# Editing an antibody Fv against a YCII-related protein

The target is a YCII-related domain-containing protein from Ignavibacteriota.

Target sequence: MKQFIIEIIYQAEPEEIAKVRDEHRKYLQTGYEKGLILMSGPQVPQIGGLVVMKGNSMEEIHDFFANDPYNLAGLTKYLYFEFEPVMHQEFMKNWIS

Starting Fv, with the heavy and light chains each numbered sequentially: VH: DVQLQESGPSLVKPSQTLSLTCSVTGDPKSIKALSWIRKFPGNRLEYMGYVSENGYTNYNPSLKSRISITRDTSKNQYYLDLNSVTTEDTATYYCANFNGDYWGQGTLVTVSA VL: DIVLTQSPATLSVTPGNSVSLSCRASQSVNNQLHWYQQKSHESPRLLIKYESYLASGIPSRFRGRGRGTRFRLSINSVETEDFGMYFCQQSFDPPHTFGGGTKLEIK

The predicted pose of the binder on its target:
């Protein structure tokens, strides 16, 4: 599987983001349940969020975030980065394989 | 698979509200958002807007004062209301899922006195 | 609104030859540019998603590519069922505008 980092960029005030945050996190949980998301969280400072995940193609990653409640509510834009983890900690072998 | 089908009147008088229904069959829970698109005479397509399964809407600013897109989850139906129509609203109206994988057959609506 | 300009407006081709259709965006849409086919009396059909990915069931003679604000749809060895209208659409910034279309017709 290919490796990705997704940057979620807030396009709305914190109060509007907060109204949808629980739905967003519940949606991301579906990616965790499928074993596709490694970790995710708000950026510091909180201008958005990051998601570290894997998938079969960039198309799959785009389709996943198209249905993100944040996106459907018009609150966010996304940047998508595919990378090859040529250097990594030993414990990451099972994720990267 | 998902099937989409538009229904509603084919003729609407100016100043009235155009109201259409999109019925979803097959796998309706796979629809996370539903879009309305129209095709004018001369083959120009206009994206009108969408409603998400959770009720979030986004409307084309050119229509924002006249358009409403709603849903009824118990009936697996989505609705388009376009107020105060003119002859310039004559078009074929389509519903489609948000990602554009599934489209209804389209319904021609003529706005004429 | 992001404006998509398609060219040419009409393209005549003999079946078996290859063609390329253009779509230019008024600003960057990253890779969120899609291609649809619409034949007479049919609904639009998604061909290419996110610049270059074939939609389900689309034959490999269709190919999408793009750079910045410029995108192309190529059809290798056009078949008789390929004639009709082709539209680009962006999903980067709402409203998800369409291009004006290219008519592909038999020469």
């Amino acid at each position: 599987m290919k490796q990705f980092i997704i940057e979620i960029i807030y396009q709305a005030e914190p109060e509007e983001i907060a109204k949808v945050r629980d739905e967003h996190r519940k949606y991301l949980q579906t990616g965790y349940e499928k074993g596709l998301i490694l970790m995710s969280g708000p950026q510091v400072p909180q201008i958005g969020g990051l998601v570290v995940m894997k998938g079969n193609s960039m198309e799959e990653i785009h389709d996943f975030f198209a249905n993100d409640p944040y996106n459907l509510a018009g609150l966010t834009k996304y940047l998508y980065f595919e990378f090859e983890p040529v250097m990594h900690q030993e414990f990451m072998k099972n994720w990267i394989s | 698979d998902v099937q989409l089908q538009e229904s509603g009147p084919s003729l609407v008088k100016p100043s009235q509200t155009l109201s259409l229904t999109c019925s979803v069959t097959g796998d309706p829970k796979s629809i996370k958002a539903l879009s309305w698109i129209r095709k004018f005479p001369g083959n120009r397509l206009e994206y009108m807007g969408y409603v998400s399964e959770n009720g979030y809407t986004n409307y084309n600013p050119s229509l924002k004062s006249r358009i409403s897109i709603t849903r009824d989850t118990s009936k697996n139906q989505y609705y388009l209301d376009l107020n105060s129509v003119t002859t310039e609203d004559t078009a074929t109206y389509y519903c489609a899922n948000f990602n554009g994988d599934y489209w209804g057959q389209g319904t021609l609506v003529t706005v004429s006195a | 609104d992001i404006v998509l300009t398609q060219s040419p407006a009409t393209l005549s081709v003999t079946p078996g030859n290859s063609v390329s259709l253009s779509c230019r965006a008024s600003q960057s849409v990253n890779n969120q540019l899609h291609w649809y086919q619409q034949k007479s009396h049919e609904s639009p059909r998604l061909l290419i998603k996110y610049e270059s990915y074939l939609a389900s069931g689309i034959p490999s003679r269709f190919r999408g590519r793009g750079r910045g604000t410029r995108f192309r749809l190529s059809i290798n060895s056009v078949e008789t069922e390929d004639f009709g209208m082709y539209f680009c659409q962006q999903s980067f910034d709402p409203p998800h505008t369409f291009g004006g279309g290219t008519k592909l017709e038999i020469k």

Every structure and effect described here is predicted, and none rests on a binding measurement.

## Mutant 1

Heavy p.Asn54Gly removes a CDR-H2 side chain that hydrogen-bonds to the target's Glu23. The edit is predicted to leave the Fv binding about as tightly, so the starting design remains the reference. Gly54 only grazes Glu23, which suggests that this hydrogen bond adds little.

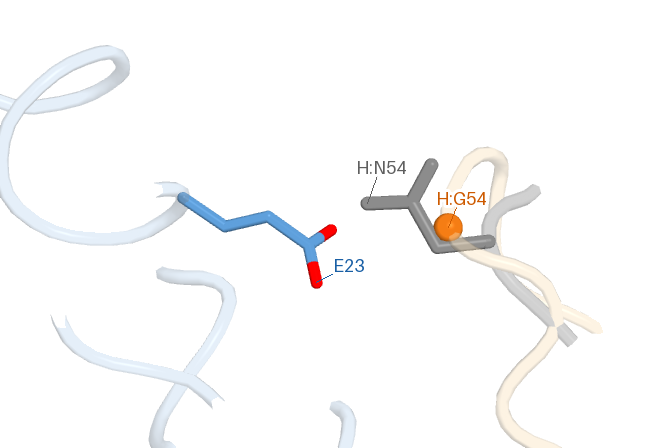
Heavy p.Asn54Gly beside target Glu23, with the old side chain gray, the new residue orange and the target blue. Here and below, any dashes link polar atoms that lie close in one sampled model; the text follows the consensus of the predictions, so the two can differ.

## Mutant 2

Light p.Tyr53Arg changes a CDR-L2 ring resting on target Glu59. In CDR-L3, p.Phe92Trp and p.Asp93Ser replace residues that respectively pack against and form a salt bridge with target Lys77. For this variant, predicted affinity declines sharply. No reliable pose emerges, so contacts cannot explain the loss, although serine cannot supply the charge that paired with Lys77.

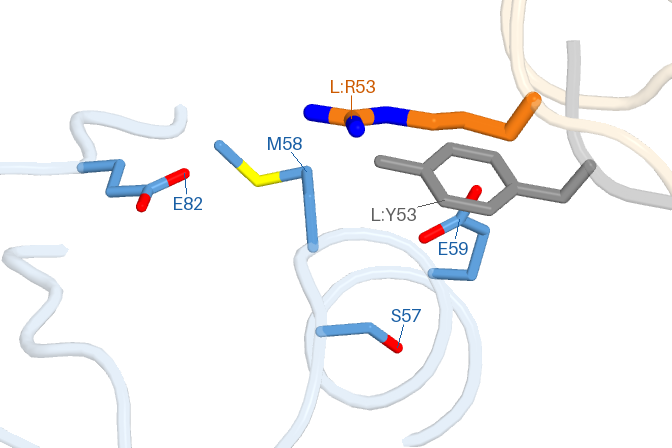
Light p.Tyr53Arg with target Ser57, Met58, Glu59 and Glu82.

## Mutant 3

Light p.Asn30Gln lengthens a CDR-L1 residue that just brushes target Leu79. Introducing it increases predicted affinity, and this mutant becomes the reference. Gln30 packs against Leu79 and hydrogen-bonds to the backbone of target Tyr80, while light Phe92 also meets Leu79. The extra methylene probably brings the amide within reach of this strand.

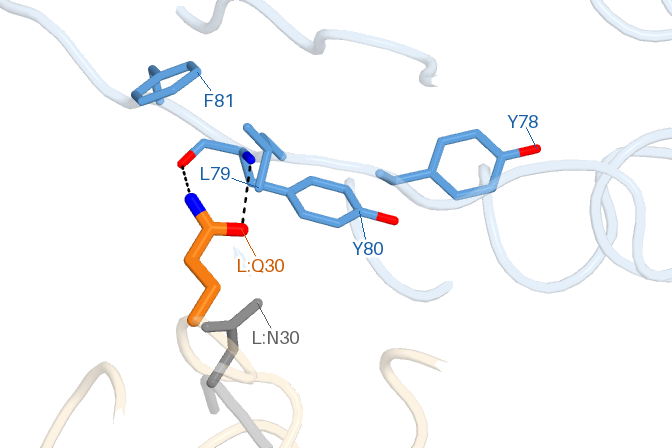
Light p.Asn30Gln with target Tyr78, Leu79, Tyr80 and Phe81.

## Mutant 4

Light p.Gln32Leu and p.Tyr53Phe alter residues lying against target His62 and Glu59, respectively. Modelled against the target, the pair gives a gain in affinity, and both edits are carried forward.

Leu32 hardly reaches His62, but Phe53 now covers target Met58 as well as Glu59. Light Phe92 gains a backbone hydrogen bond to target Lys77, while Gln30 loses its strand contacts. A less polar surface may suit the helix bearing Met58, though neither edit is tested alone.

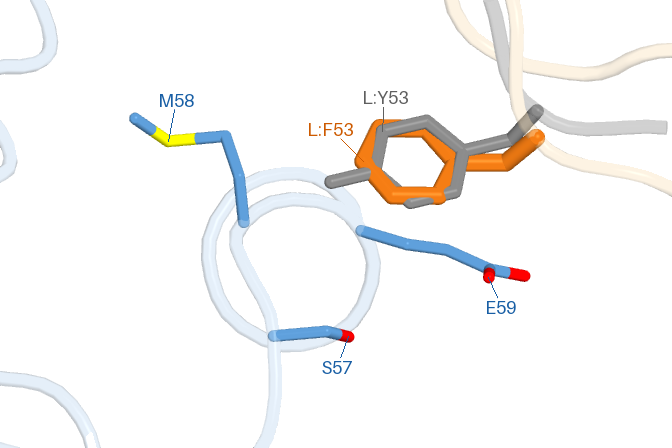
Light p.Tyr53Phe with target Ser57, Met58 and Glu59.

## Mutant 5

Heavy p.Asn54Lys replaces the amide bonded to target Glu23, and light p.Phe53Tyr restores the hydroxyl on the ring over Met58 and Glu59. The Fv is expected to bind less tightly, so the reference stands.

Tyr53 keeps the same partners, whereas Lys54 makes little contact with Glu23 and forms no salt bridge. Opposite charges need suitable geometry to pair, which may be missing here, but either edit could be responsible.

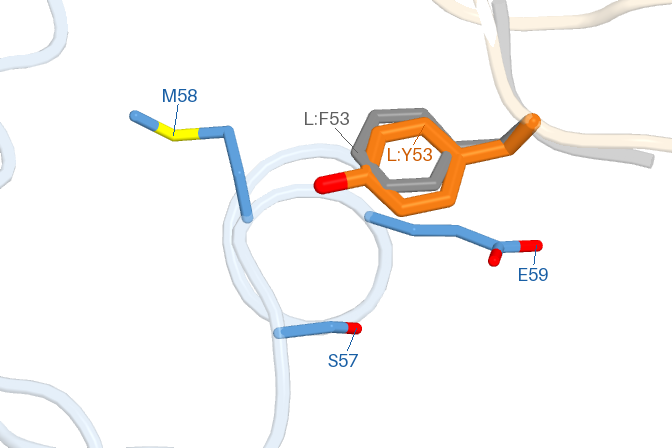
Light p.Phe53Tyr with target Ser57, Met58 and Glu59.

## Mutant 6

Light p.Tyr50Val and p.Phe53Leu exchange two CDR-L2 rings for aliphatic side chains. Tyr50 lies along target Glu59, His62 and Asp63 and hydrogen-bonds to Asp63, while Phe53 covers Met58 and Glu59. For this variant, computed affinity falls steeply, and the edits are dropped.

Val50 retains only His62 and Leu53 only Glu59. The salt bridge from light Lys49 to Asp63 also disappears. The smaller side chains probably cover too little of this helix.

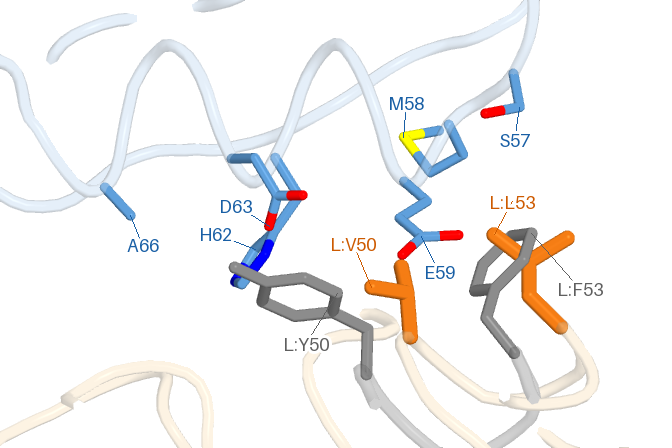
Light p.Tyr50Val and p.Phe53Leu with target Ser57, Met58, Glu59, His62, Asp63 and Ala66.

## Mutant 7

Heavy p.Asn99Glu changes a CDR-H3 residue that skims target Asp63, Ala66 and Asn67. It comes with light p.Phe53Leu, over Met58 and Glu59, and light p.Phe92Trp, against Lys77. Introducing these edits greatly decreases predicted affinity, leaving the reference unchanged.

Glu99 hydrogen-bonds to Asn67 and Trp92 preserves the Lys77 contacts, but Leu53 again misses Met58. That gap, or an added negative charge near Asp63, could outweigh the new bond.

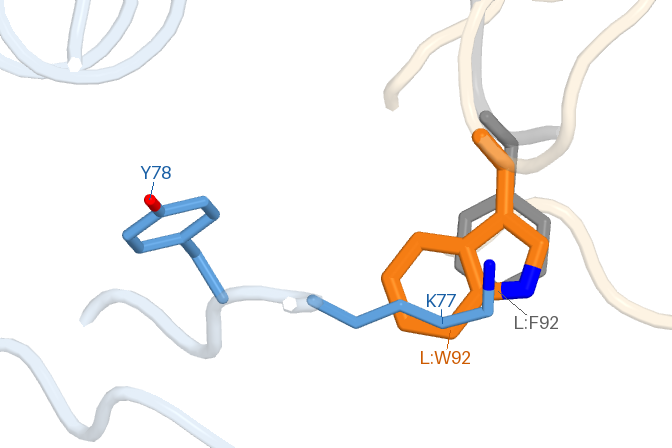
Light p.Phe92Trp with target Lys77 and Tyr78.

## Mutant 8

Heavy p.Tyr56Arg replaces a CDR-H2 ring that packs against target Val20, Glu23, Leu72 and Ala73 and hydrogen-bonds to Glu23. Heavy p.Phe98Leu replaces a CDR-H3 ring on Ala66 and Leu72. The modelled result is a large loss in affinity, and neither edit is kept.

Arg56 forms a salt bridge with Glu23 but lets go of Leu72, which Leu98 scarcely reaches. The charge pair seems a poor trade for aromatic packing around this leucine.

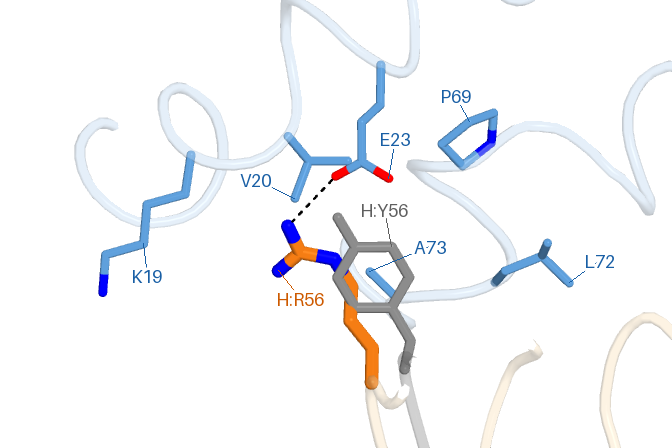
Heavy p.Tyr56Arg with target Lys19, Val20, Glu23, Pro69, Leu72 and Ala73.

## Mutant 9

Heavy p.Phe98Ser removes the ring on target Ala66 and Leu72, while light p.Tyr50Trp enlarges the one along Glu59, His62 and Asp63. The pair is predicted to leave the Fv binding far less tightly and is discarded.

Ser98 has no lasting contact with the target. Trp50 keeps the packing but loses the hydrogen bond to Asp63, so ring bulk may not be all that this position needs. Either change could contribute.

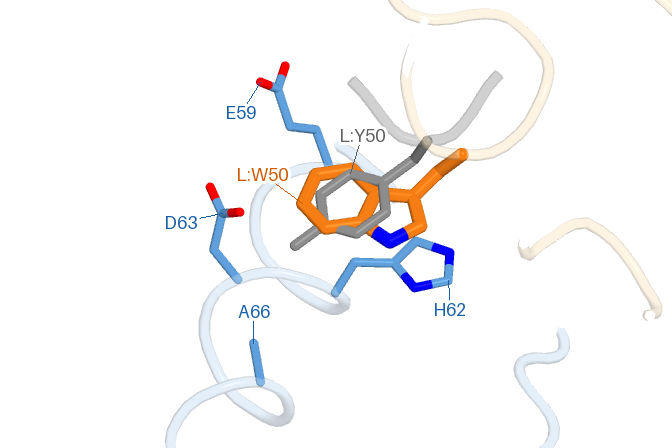
Light p.Tyr50Trp with target Glu59, His62, Asp63 and Ala66.

## Mutant 10

Heavy p.Asn54Lys, at the contact with target Glu23, is combined with light p.Lys49Arg, at a framework residue forming salt bridges with Glu59 and Asp63. For this variant, expected affinity declines, and the reference stays.

Arg49 maintains the salt bridges, while Lys54 again fails to engage Glu23. Since glycine is tolerated at heavy 54, a long cationic side chain may be a liability there, though lysine is never tried alone.

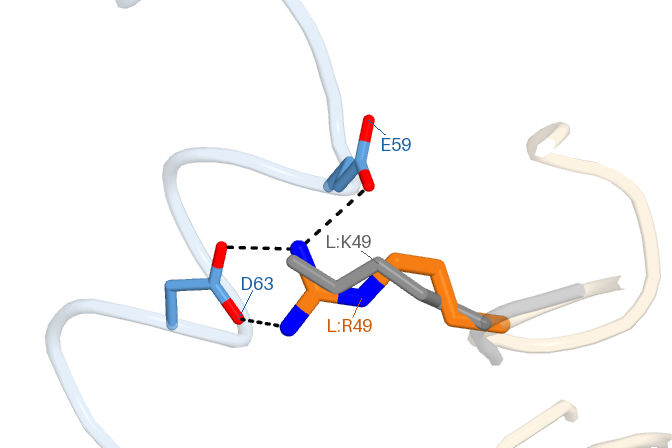
Light p.Lys49Arg with target Glu59 and Asp63.

## Mutant 11

Light p.His96Leu changes a CDR-L3 residue with no stable target contact. Introducing it decreases computed affinity, so histidine stays.

Leu96 does not engage the target either. Heavy Phe98 loses target Ala66, and light Phe92 loses its backbone bond to Lys77, although light Asp93 gains packing there. His96 may help position the loops, but the contacts give no direct explanation.

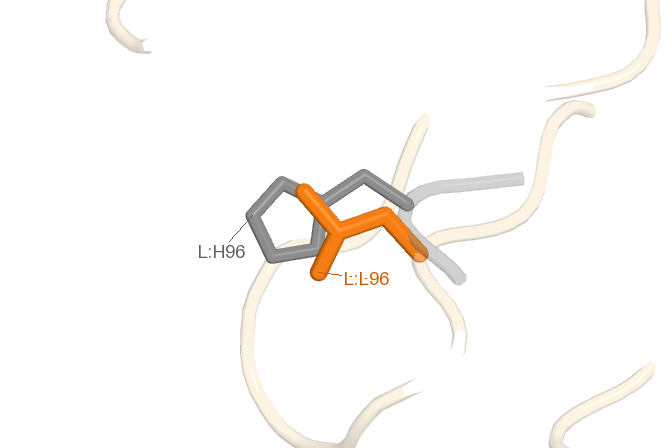
Light p.His96Leu, with no target residue near enough to be drawn.

## Mutant 12

Light p.Pro94Arg puts a long, charged side chain in place of a CDR-L3 proline that makes no persistent target contact. The prediction is a gain in affinity, and this mutant becomes the reference.

Arg94 hydrogen-bonds to both the side chain and backbone of target Asn71 and packs against Gly74. Light Gln30 regains its strand contacts, though light Lys49 loses Asp63. Arginine's reach and hydrogen-bond donors probably let it use a previously unoccupied spot at the helix end.

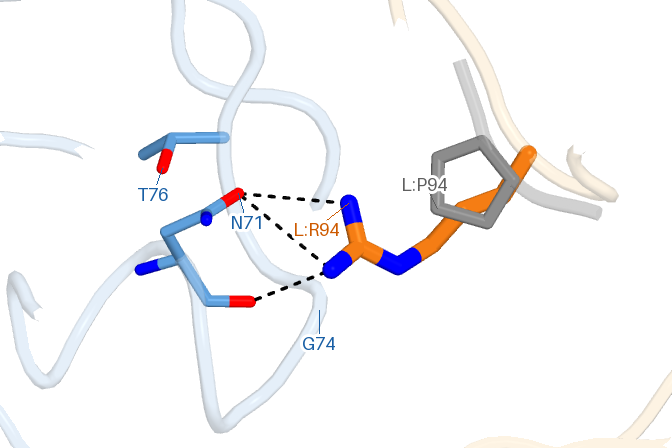
Light p.Pro94Arg with target Asn71, Gly74 and Thr76, the old binder being laid onto the new pose.

## Mutant 13

Heavy p.Asn58Val alters a CDR-H2 residue that grazes target Gly74, and heavy p.Asp101Gly alters a CDR-H3 residue without steady target contact. The Fv is predicted to bind more tightly, and both edits join the reference.

Val58 only brushes Leu72, Ala73 and Gly74, and Gly101 stays out of contact. Light Arg94 adds a hydrogen bond to the backbone of target Thr76. The benefit may be indirect and cannot be assigned to either edit.

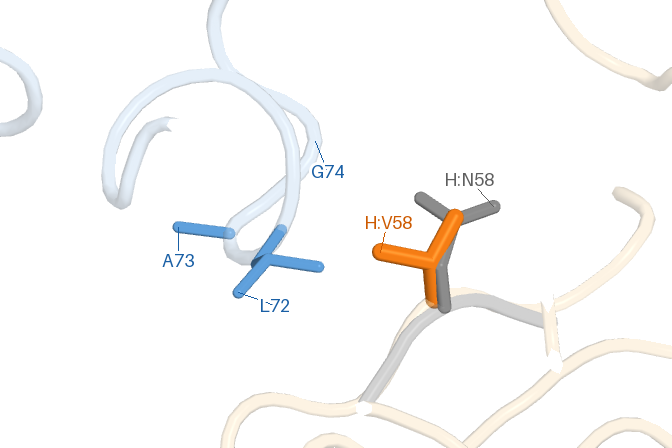
Heavy p.Asn58Val with target Leu72, Ala73 and Gly74.

## Mutant 14

Light p.Asn31Glu replaces a CDR-L1 residue hydrogen-bonded to target His62. Light p.Glu51Ala and p.Ser91Val change positions with no lasting target contact. For this variant, predicted affinity improves, and all three edits are carried forward.

Glu31 keeps the hydrogen bond and adds packing against Met58 and His62, while Ala51 and Val91 remain off the target. Light Lys49 recovers Asp63, and light Phe53 reaches Ser57. Glutamate's length may help, as may removing Glu51's charge from a loop facing an acidic helix, but these effects are not separated.

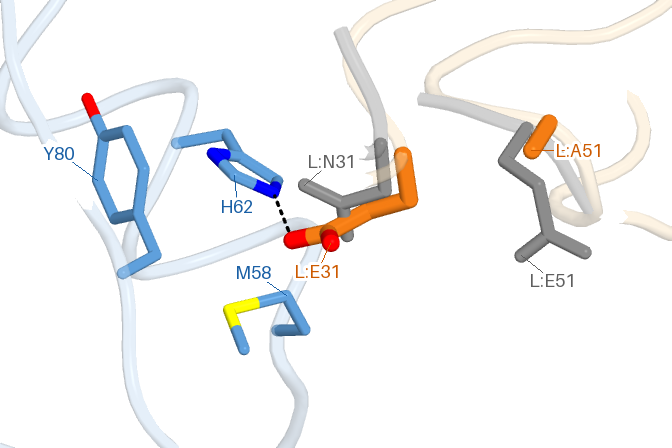
Light p.Asn31Glu and p.Glu51Ala with target Met58, His62 and Tyr80.

## Mutant 15

Heavy p.Val58Gln changes the residue skimming target Leu72 to Gly74. Light p.Gln30Met replaces the amide that lies on Leu79 and Tyr80 and bonds to the Tyr80 backbone, and light p.Phe92Ile replaces a ring on Leu79. Introducing them decreases modelled affinity, so the reference is retained.

Gln58 gains a hydrogen bond to the Ala73 backbone, but Met30 holds only Leu79, and Ile92 merely grazes Lys77. A looser grip on the strand is a plausible cause.

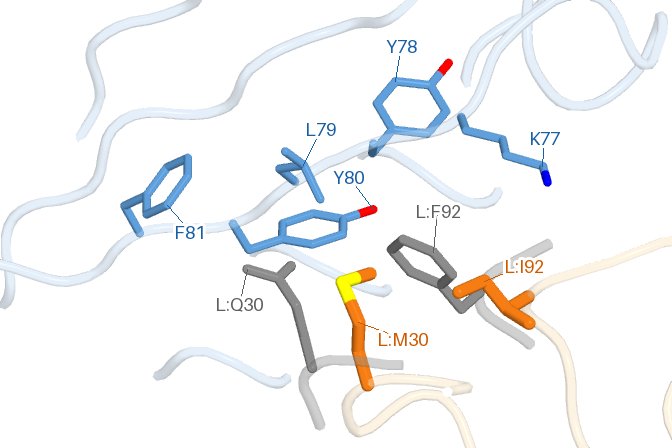
Light p.Gln30Met and p.Phe92Ile with target Lys77, Tyr78, Leu79, Tyr80 and Phe81.

## Mutant 16

Heavy p.Phe98Val and light p.Phe92Leu replace rings on target Leu72 and Leu79, respectively. Light p.Glu31Leu replaces the acid that packs against Met58 and hydrogen-bonds to His62. The computed outcome is a large loss in affinity, and none is kept.

Val98 has no steady contact, Leu31 barely reaches Met58 and His62, and Leu92 only brushes the strand. Weaker contact at all three sites probably adds up, suggesting that hydrophobicity cannot substitute for fit.

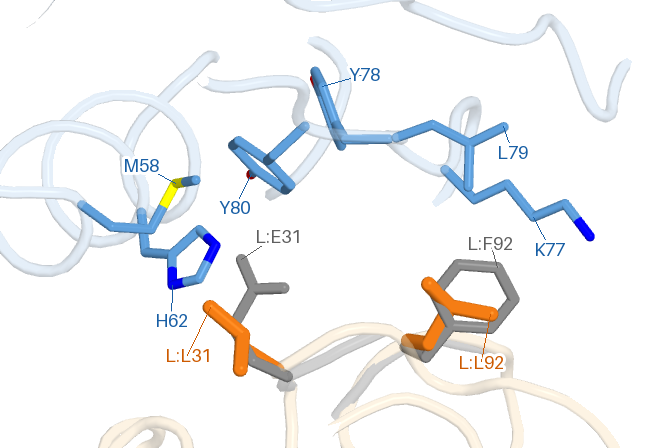
Light p.Glu31Leu and p.Phe92Leu with target Met58, His62, Lys77, Tyr78, Leu79 and Tyr80.

## The best design

Mutant 14 is the best overall, with a confidently modelled interface and far better predicted binding than the start. It carries heavy p.Asn58Val and p.Asp101Gly, and light p.Asn30Gln, p.Asn31Glu, p.Gln32Leu, p.Glu51Ala, p.Tyr53Phe, p.Ser91Val and p.Pro94Arg.

Its sequence: VH: DVQLQESGPSLVKPSQTLSLTCSVTGDPKSIKALSWIRKFPGNRLEYMGYVSENGYTVYNPSLKSRISITRDTSKNQYYLDLNSVTTEDTATYYCANFNGGYWGQGTLVTVSA VL: DIVLTQSPATLSVTPGNSVSLSCRASQSVQELLHWYQQKSHESPRLLIKYASFLASGIPSRFRGRGRGTRFRLSINSVETEDFGMYFCQQVFDRPHTFGGGTKLEIK

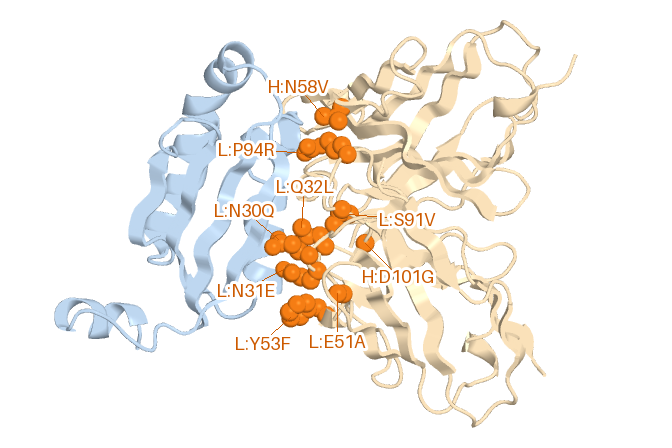
The final complex, with the target pale blue, the binder pale orange and side chains that differ from the start shown as orange spheres.

## What this target wants from a binder

Around target Leu72, the predictions favor aromatic side chains: heavy Tyr50, Tyr56 and Phe98, with Tyr56 also bonding to Glu23. Beside them, light Arg94 supplies long-reaching hydrogen-bond donors for Asn71 and the Thr76 backbone.

Along the helix from target Met58 to Asp63, they favor rings at light 50 and 53, with Tyr50's hydroxyl bonding to Asp63. Light Lys49 provides a positive charge for Glu59 and Asp63, and light Glu31 a polar partner for His62, against which light Leu32 also packs.

On the strand from target Lys77 to Tyr80, they favor light Gln30's amide for the backbone, light Phe92's ring for Leu79 and light Asp93's negative charge for Lys77.

The predictions argue against shrinking the interface rings, placing lysine at heavy 54 or leucine at light 96, and giving up packing for a new salt bridge or hydrogen bond. Most of these warnings come from combined edits. The clearest single-edit gains come from longer polar side chains at light 30 and 94 that reach the target's backbone.